# Fitting a nanobody to a prolyl isomerase

The surface this nanobody covers is a patchwork of strands, loops and helical segments on a peptidyl-prolyl cis-trans isomerase from Chishuiella changwenlii. Every structure and binding outcome here is computed, not measured.

Target sequence: MGVAELLQKRKKELAEKNAAEGLAFREAFKQNENVIETPSGLLYEIITKGDGVMPVMSDTVLCHYHGTNINNEVFDSSVQRKKPAAFPLENVIKGWAEGVLLMPVGSKYRFVINPELGYKNREISKELGPQSTMIFEIDLLGIL

Starting nanobody: EVQLVESGGGLVQAGGSLRLSCVASGITVSESMLAWYRQPPGNERDWVATISSIMIDYADSVKGRFTVSRDNAKNTLYLQMNSLEPEDTATYYCWDVNRDIWGQGTLVTVSS

Predicted starting complex, target first:
């Protein structure tokens, strides 16, 4: 078995593990009364509901965000960086775009993003491998 | 708009070195989670390395040979590739992880 074939086998095994564990996590998360599921399978809960304007797909939004896997291991965080980030909504993953469109400015939501709305089989880091479920807390600070 | 432009690819002998560049516009490299991927001929894109303000990580196949870095003044991501092997032959892409934006790629060919 060559190096490429061995790496592909390892990736498949990790994807299956992550998919199974992620599904179990998402099914448990749905049981919370405060959790809402969209038709796409995106799960969210409202931590703080803002009273500002709603963004549209053509907007660039200013956010703080904190992203982890289902084991609470951080893979990216503007909060830890102590500087918010700006995103054109048409240039983000599907789960982010859908999620942020639900948020009035001033809101903080927690999203649980199934792999189909995220990075699918892409490996991003050892903490966020193929078929990973992502957890994002997003604080929508404004529209630029 | 966000753009990523790779360069620095070419033909190199096994055992040699190359440095790839990815110049970013529309984002700030020091505040972004950026990755290198590669697509060998006839194969899927494979993860190579990821860098952000809080982490640097490498695929096992390149660890110890490749180094990812950033030059914030030039808003540029680098991939230093040492001890190149024929299996490193691929088109190399930089990727903005959070924005899901890819560059056009730069071809690296490692000859035996």
């Amino acid at each position: 078995m060559g190096v490429a074939e061995l790496l592909q086998k390892r990736k498949k095994e990790l994807a299956e593990k992550n998919a199974a564990e992620g599904l179990a996590f998402r099914e448990a998360f749905k049981q919370n009364e405060n959790v809402i599921e969209t038709p796409s399978g995106l799960l969210y809960e409202i931590i703080t509901k803002g009273d500002g304007v709603m963004p549209v797909m053509s907007d660039t939004v200013l956010c703080h965000y904190h992203g982890t896997n289902i084991n609470n291991e951080v893979f990216d965080s503007s909060v830890q960086r102590k500087k918010p980030a700006a995103f054109p909504l048409e240039n983000v993953i599907k789960g982010w775009a859908e999620g942020v469109l639900l948020m009035p400015v001033g809101s903080k939501y927690r999203f649980v993003i199934n792999p189909e709305l995220g990075y699918k089989n892409r490996e991003i880091s050892k903490e966020l491998g193929p078929q990973s479920t992502m957890i994002f807390e997003i604080d929508l600070l404004g529209i630029l | 708009e966000v753009q990523l432009v790779e360069s620095g690819g070419g033909l190199v002998q096994a055992g040699g070195s190359l440095r790839l560049s990815c110049v970013a516009s529309g984002i700030t490299v020091s505040e972004s989670m950026l990755a290198w991927y590669r697509q060998p001929p006839g194969n899927e894109r494979d993860w190579v390395a990821t860098i952000s303000s809080i982490m640097i990580d490498y695929a096992d196949s390149v660890k110890g040979r490749f180094t990812v870095s950033r030059d914030n003044a030039k808003n540029t991501l680098y991939l230093q590739m040492n001890s190149l092997e024929p299996e490193d032959t691929a088109t190399y892409y930089c990727w903005d992880v959070n924005r899901d934006i890819w560059g056009q790629g730069t071809l690296v060919t490692v000859s035996s």

Residues are numbered sequentially along each chain, not by an antibody scheme. Each design edits the incumbent, the best binder so far.

## The binder's CDR3 and CDR2 loops

Problem: Would R99G, in CDR3, be a gain or a loss for binding?

Solution: A predicted loss. Neither this design nor the starting nanobody settles into a reliable pose, so contacts cannot explain it. The start remains the incumbent.

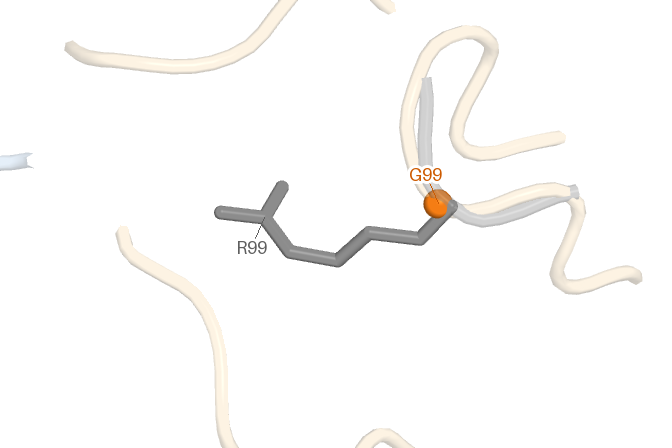
R99G, with the old binder laid onto the new pose and no target residue near enough to draw; close-ups show old side chains in gray, new ones in orange and target residues in blue. Dashes in these pictures mark polar contacts in a single prediction; the description keeps to bonds found in a majority of the models.

Problem: Is I54V in CDR2, together with V97M in CDR3, beneficial, detrimental or neutral?

Solution: Highly beneficial, by prediction. A defined pose appears, with the binder's V54 against the target's V74, F75, D76 and Q80. The binder's M97 lies on the target's F75, Y119 and I124, a greasy patch suited to methionine, and its backbone hydrogen-bonds to Y119. Neither edit can be credited alone, and both enter the incumbent.

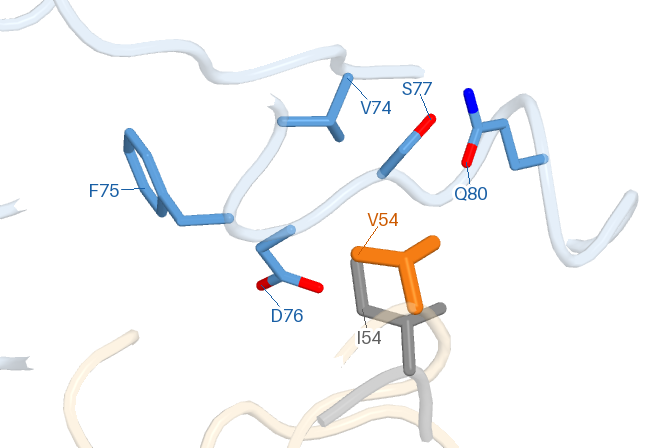
I54V beside target residues V74, F75, D76 and Q80.

Problem: Would you expect M55I, in CDR2, to loosen the binder's hold?

Solution: No, the modelled hold tightens, and the edit stays. Both side chains rest on the target's F75, and the stiffer, branched isoleucine may fit that ring better. Neighboring CDR2 residues actually give up contacts with the target's F75, D76 and S77, so the contacts alone do not explain the gain.

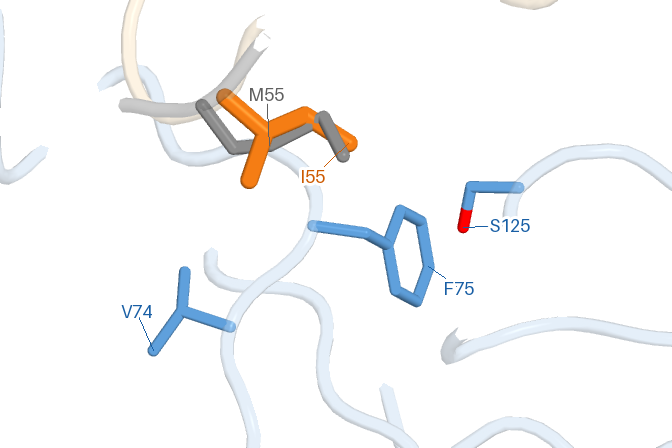
M55I with target residues V74, F75 and S125.

Problem: Is S52F, in CDR2, a gain or a loss?

Solution: A large predicted loss. The binder's S52 hydrogen-bonds to the backbone of the target's F75. Phenylalanine cannot make that bond and probably crowds the strand, and no reliable pose remains.

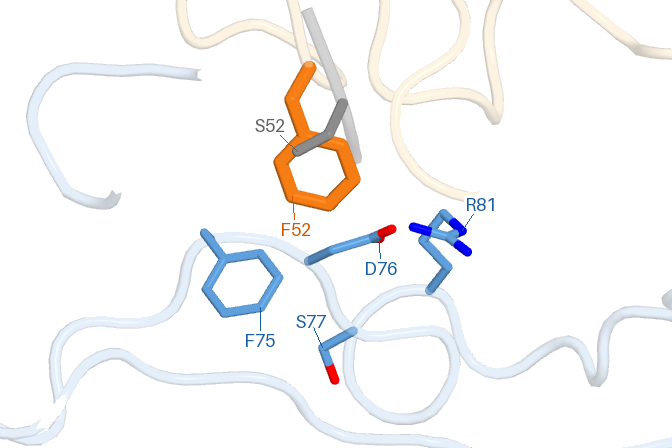
S52F with target residues F75, D76, S77 and R81.

Problem: Which label fits D57Q in CDR2 plus M97Y in CDR3: beneficial, detrimental or neutral?

Solution: Severely detrimental in the prediction, and the pose becomes uncertain. The incumbent's D57 hydrogen-bonds to the backbone of the target's K126, though it sits near the like-charged E127. Glutamine may disturb that bond, or tyrosine may be too bulky for methionine's place by the target's F75, Y119 and I124. Either edit could be responsible.

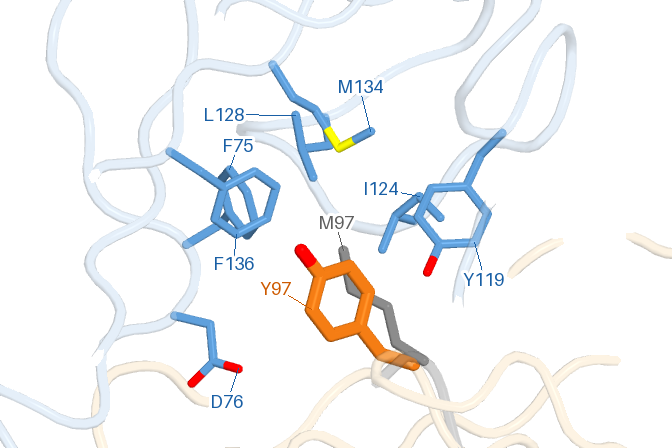
M97Y among target residues including F75, Y119 and I124.

Problem: Should M97N with R99N, both in CDR3, loosen the hold?

Solution: Yes, the predicted hold loosens. The binder's N97 hydrogen-bonds to the target's Y119 but lacks methionine's nonpolar packing. The binder's R99 had bonded to the backbone of the target's A86 and leaned on F87, whereas asparagine only grazes P88 and N91. Contacts with the target's R122 and D76 also go, and the blame cannot be divided.

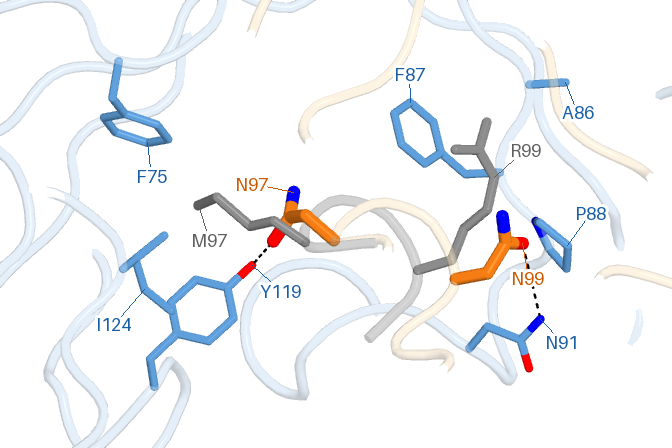
M97N and R99N with target residues including F75, A86, F87 and Y119.

Problem: Does binding gain or lose from S53P, in CDR2?

Solution: It is predicted to lose. Serine and proline both touch the target's helical R81, and the binder's R99 even adds contact with the target's N91. The contacts offer no clear cause, though proline may strain the loop.

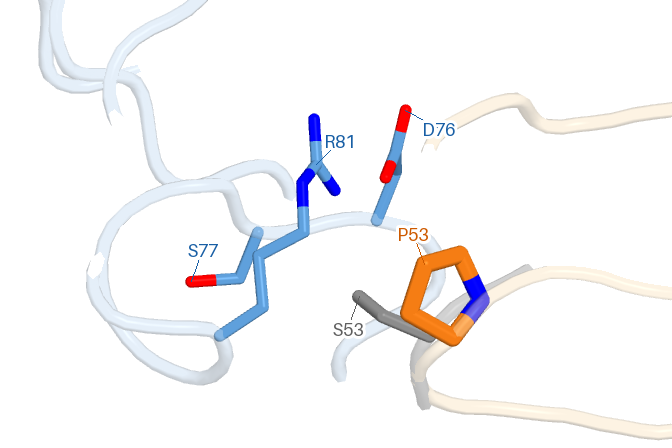
S53P beside target residues D76, S77 and R81.

Problem: Is Y58W, in CDR2, beneficial, detrimental or neutral?

Solution: Detrimental, as modelled. Either ring only brushes the target's K126, so the contacts leave this unexplained. The larger tryptophan may be awkward for the binder's own loop.

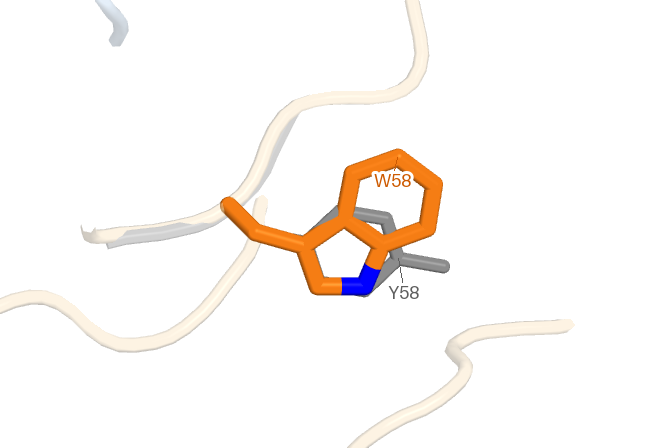
Y58W, with no target residue close enough to draw.

## CDR3 and the target's aromatic residues

Problem: Would you expect N98M to loosen the binder's grip?

Solution: No, the predicted grip becomes much tighter. The binder's N98 hydrogen-bonds to the target's D76 and touches F87. Methionine gives up that bond but reaches the target's W96 and F136 as well as F87. Burying a flexible, nonpolar chain among these rings probably outweighs the lost bond. This design becomes the incumbent.

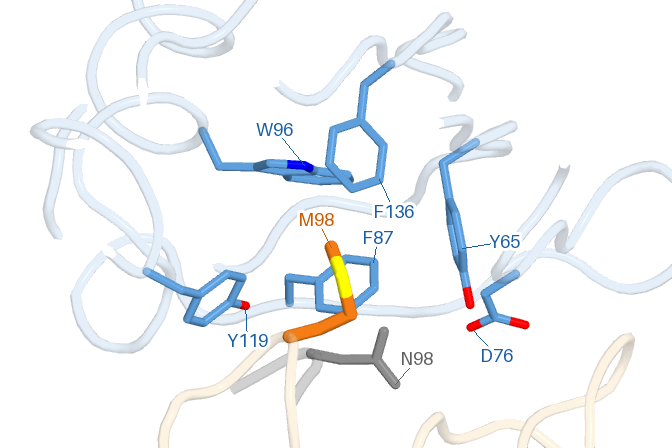
N98M with target residues including D76, F87, W96 and F136.

Problem: Would M98D be a gain or a loss?

Solution: A large computed loss. Aspartate still touches the target's F87 but leaves W96 and F136, and it brings a negative charge close to the target's D76. Lost packing and repulsion likely both hurt. Contacts with the target's R122, S125 and K126 also drop away.

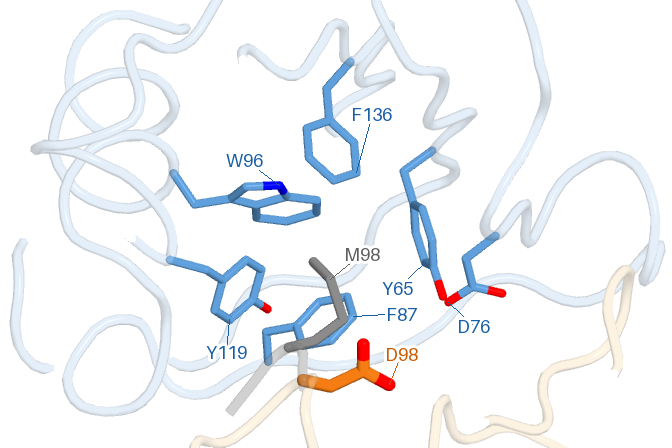
M98D with target residues including Y65, D76 and F87.

Problem: How would you label W95T: beneficial, detrimental or neutral?

Solution: Neutral in the prediction, so the incumbent keeps W95. Tryptophan lies against the target's Y119, R122 and I124, while threonine makes no lasting contact. New contacts elsewhere, including the binder's M33 on the target's I124, may compensate.

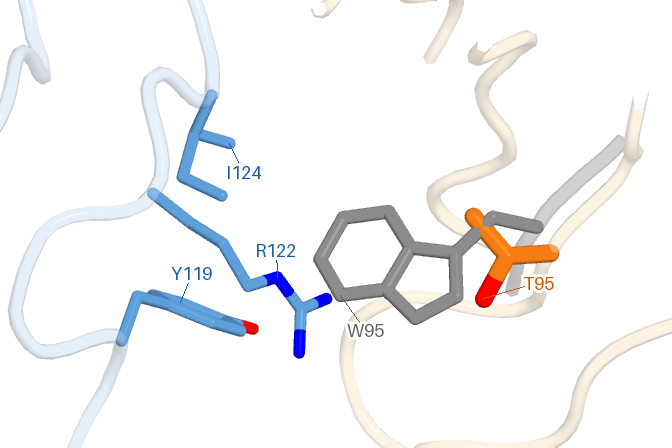
W95T with target residues Y119, R122 and I124.

## CDR1 and CDR3

Problem: Does E31A, in CDR1, loosen the hold?

Solution: No, the modelled hold is about the same, and the edit is not kept. Alanine still touches the target's R81 but loses the backbone hydrogen bond to it and the salt bridge with K83. That bridge may be worth little, as is common where water competes for charges.

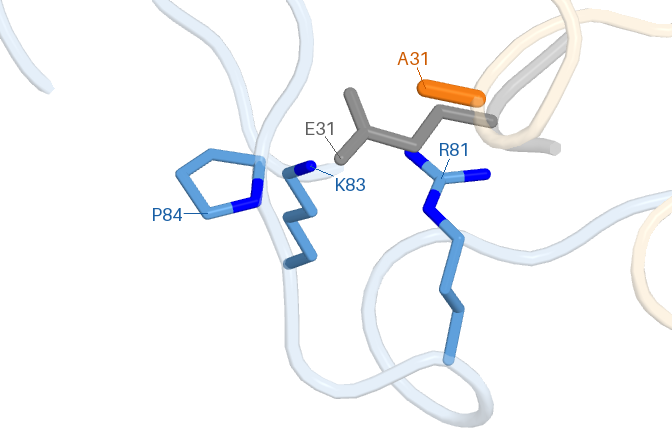
E31A with target residues R81, K83 and P84.

Problem: Is M97I, in CDR3, a gain or a loss?

Solution: Neither one, by prediction. Isoleucine loses the target's F75 but keeps the packing on Y119 and I124 and the backbone bond to Y119. Another aliphatic side chain of similar size apparently serves, though the incumbent retains M97.

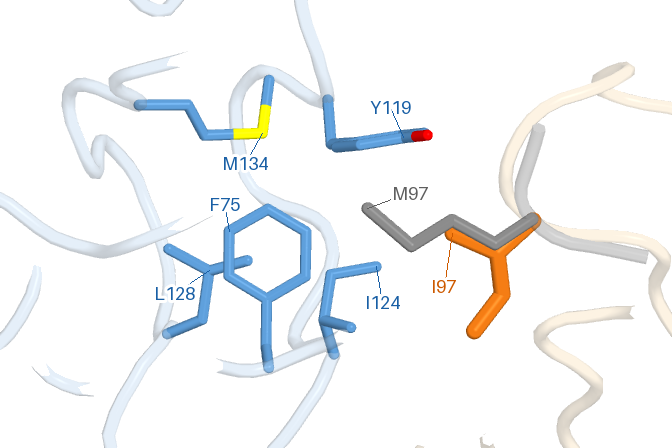
M97I with target residues including F75, Y119 and I124.

Problem: Is M33P in CDR1, paired with M98N in CDR3, beneficial, detrimental or neutral?

Solution: Strongly detrimental to predicted binding. The binder's M33 touches the target's F75 and D76, while proline keeps only D76. The binder's N98 hydrogen-bonds to the target's Y65 and D76 but abandons W96 and F136. Undoing the earlier gain plausibly costs a great deal, although proline's share is unknown.

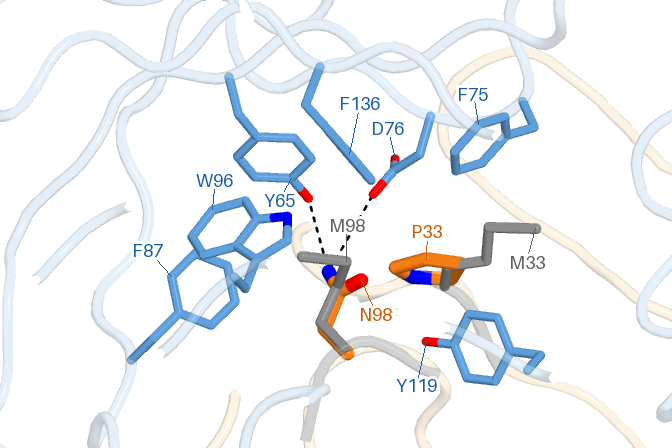
M33P and M98N with target residues including F75, D76, W96 and F136.

## Around the target's R122 to K126 loop

Problem: Would you expect Y58Q, in CDR2, to weaken the hold?

Solution: No, the computed hold is essentially unchanged, and the incumbent stands. Glutamine, like tyrosine, only skims the target's K126, suggesting that the ring adds little.

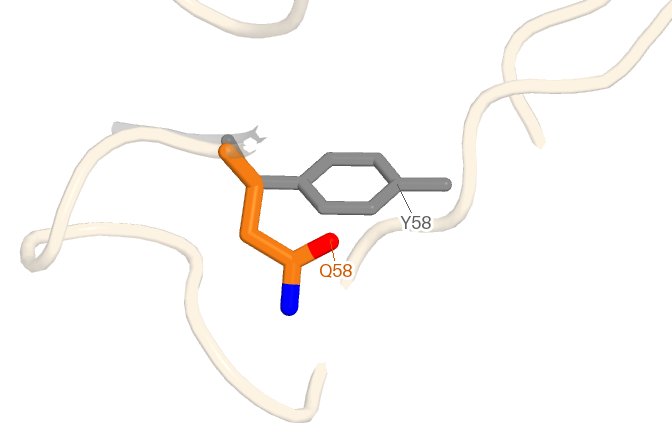
Y58Q, with no target residue within drawing range.

Problem: Would T50P in CDR2 with W95Y in CDR3 be a gain or a loss?

Solution: A large predicted loss, leaving no dependable pose. The binder's T50 hydrogen-bonds to the backbone of the target's I124, which proline cannot do. Since the binder tolerates losing W95's packing on the target's Y119, R122 and I124 in W95T, proline is the likelier culprit, but this pair cannot prove it.

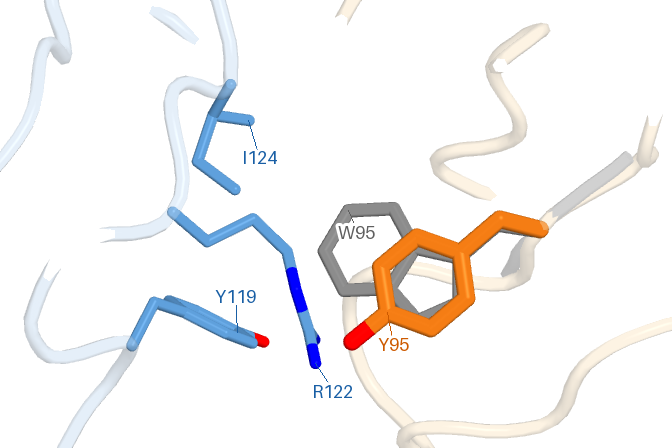
W95Y, laid onto the earlier design's pose, with target residues Y119, R122 and I124.

Problem: Which label suits Y58S: beneficial, detrimental or neutral?

Solution: Neutral, as predicted by the modelling, so it is not adopted. Serine has the same glancing contact with the target's K126. Smaller polar residues seem acceptable here, and only tryptophan fares worse.

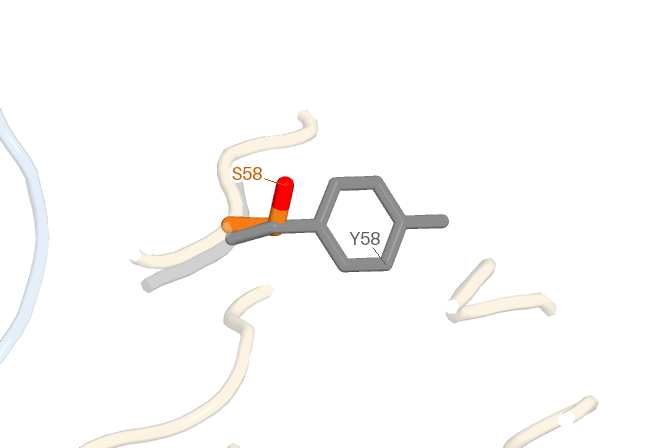
Y58S, with no target residue near enough to show.

## CDR1 at the target's R81 and K83

Problem: Should E31Y loosen the binder's hold?

Solution: No, the predicted hold stays about level, and the incumbent is unchanged. Tyrosine keeps the backbone bond to the target's R81 and the packing on R81 and K83, without the salt bridge. As with alanine, the charge looks dispensable.

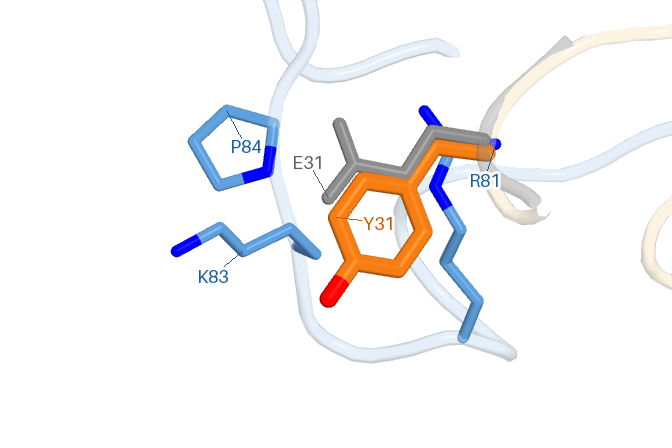
E31Y with target residues R81, K83 and P84.

## What this target wants

The best design carries I54V, M55I, V97M and N98M. It has a confidently modelled interface and is predicted to bind far better than the start.

Final sequence: EVQLVESGGGLVQAGGSLRLSCVASGITVSESMLAWYRQPPGNERDWVATISSVIIDYADSVKGRFTVSRDNAKNTLYLQMNSLEPEDTATYYCWDMMRDIWGQGTLVTVSS

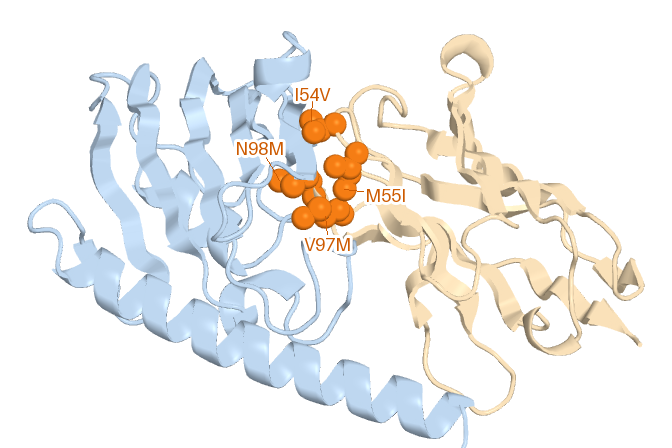
The final complex, with the target in pale blue, the binder in pale orange and side chains that differ from the start as orange spheres.

The predictions favor nonpolar side chains against the target's aromatic residues. The clearest case is methionine at binder position 98, reaching the target's F87, W96 and F136. They also favor methionine or isoleucine at position 97, against the target's Y119 and I124, and isoleucine at 55, on the target's F75. Valine at 54 belongs to the best design, though its contribution is never isolated.

Around that core, they favor keeping the binder's small S52 and probably T50, which hydrogen-bond to the target's backbone. The binder's D57 and R99 make similar bonds, with less direct evidence of their worth. Binder positions 31, 58 and 95 each tolerate some change.

The edits the predictions disfavor are aspartate or asparagine at binder position 98, phenylalanine at 52, proline at 53, tryptophan at 58 and, in the starting nanobody, glycine at 99. Proline at 33 or 50 and tyrosine or asparagine at 97 are suspect too, but each appears only alongside another edit.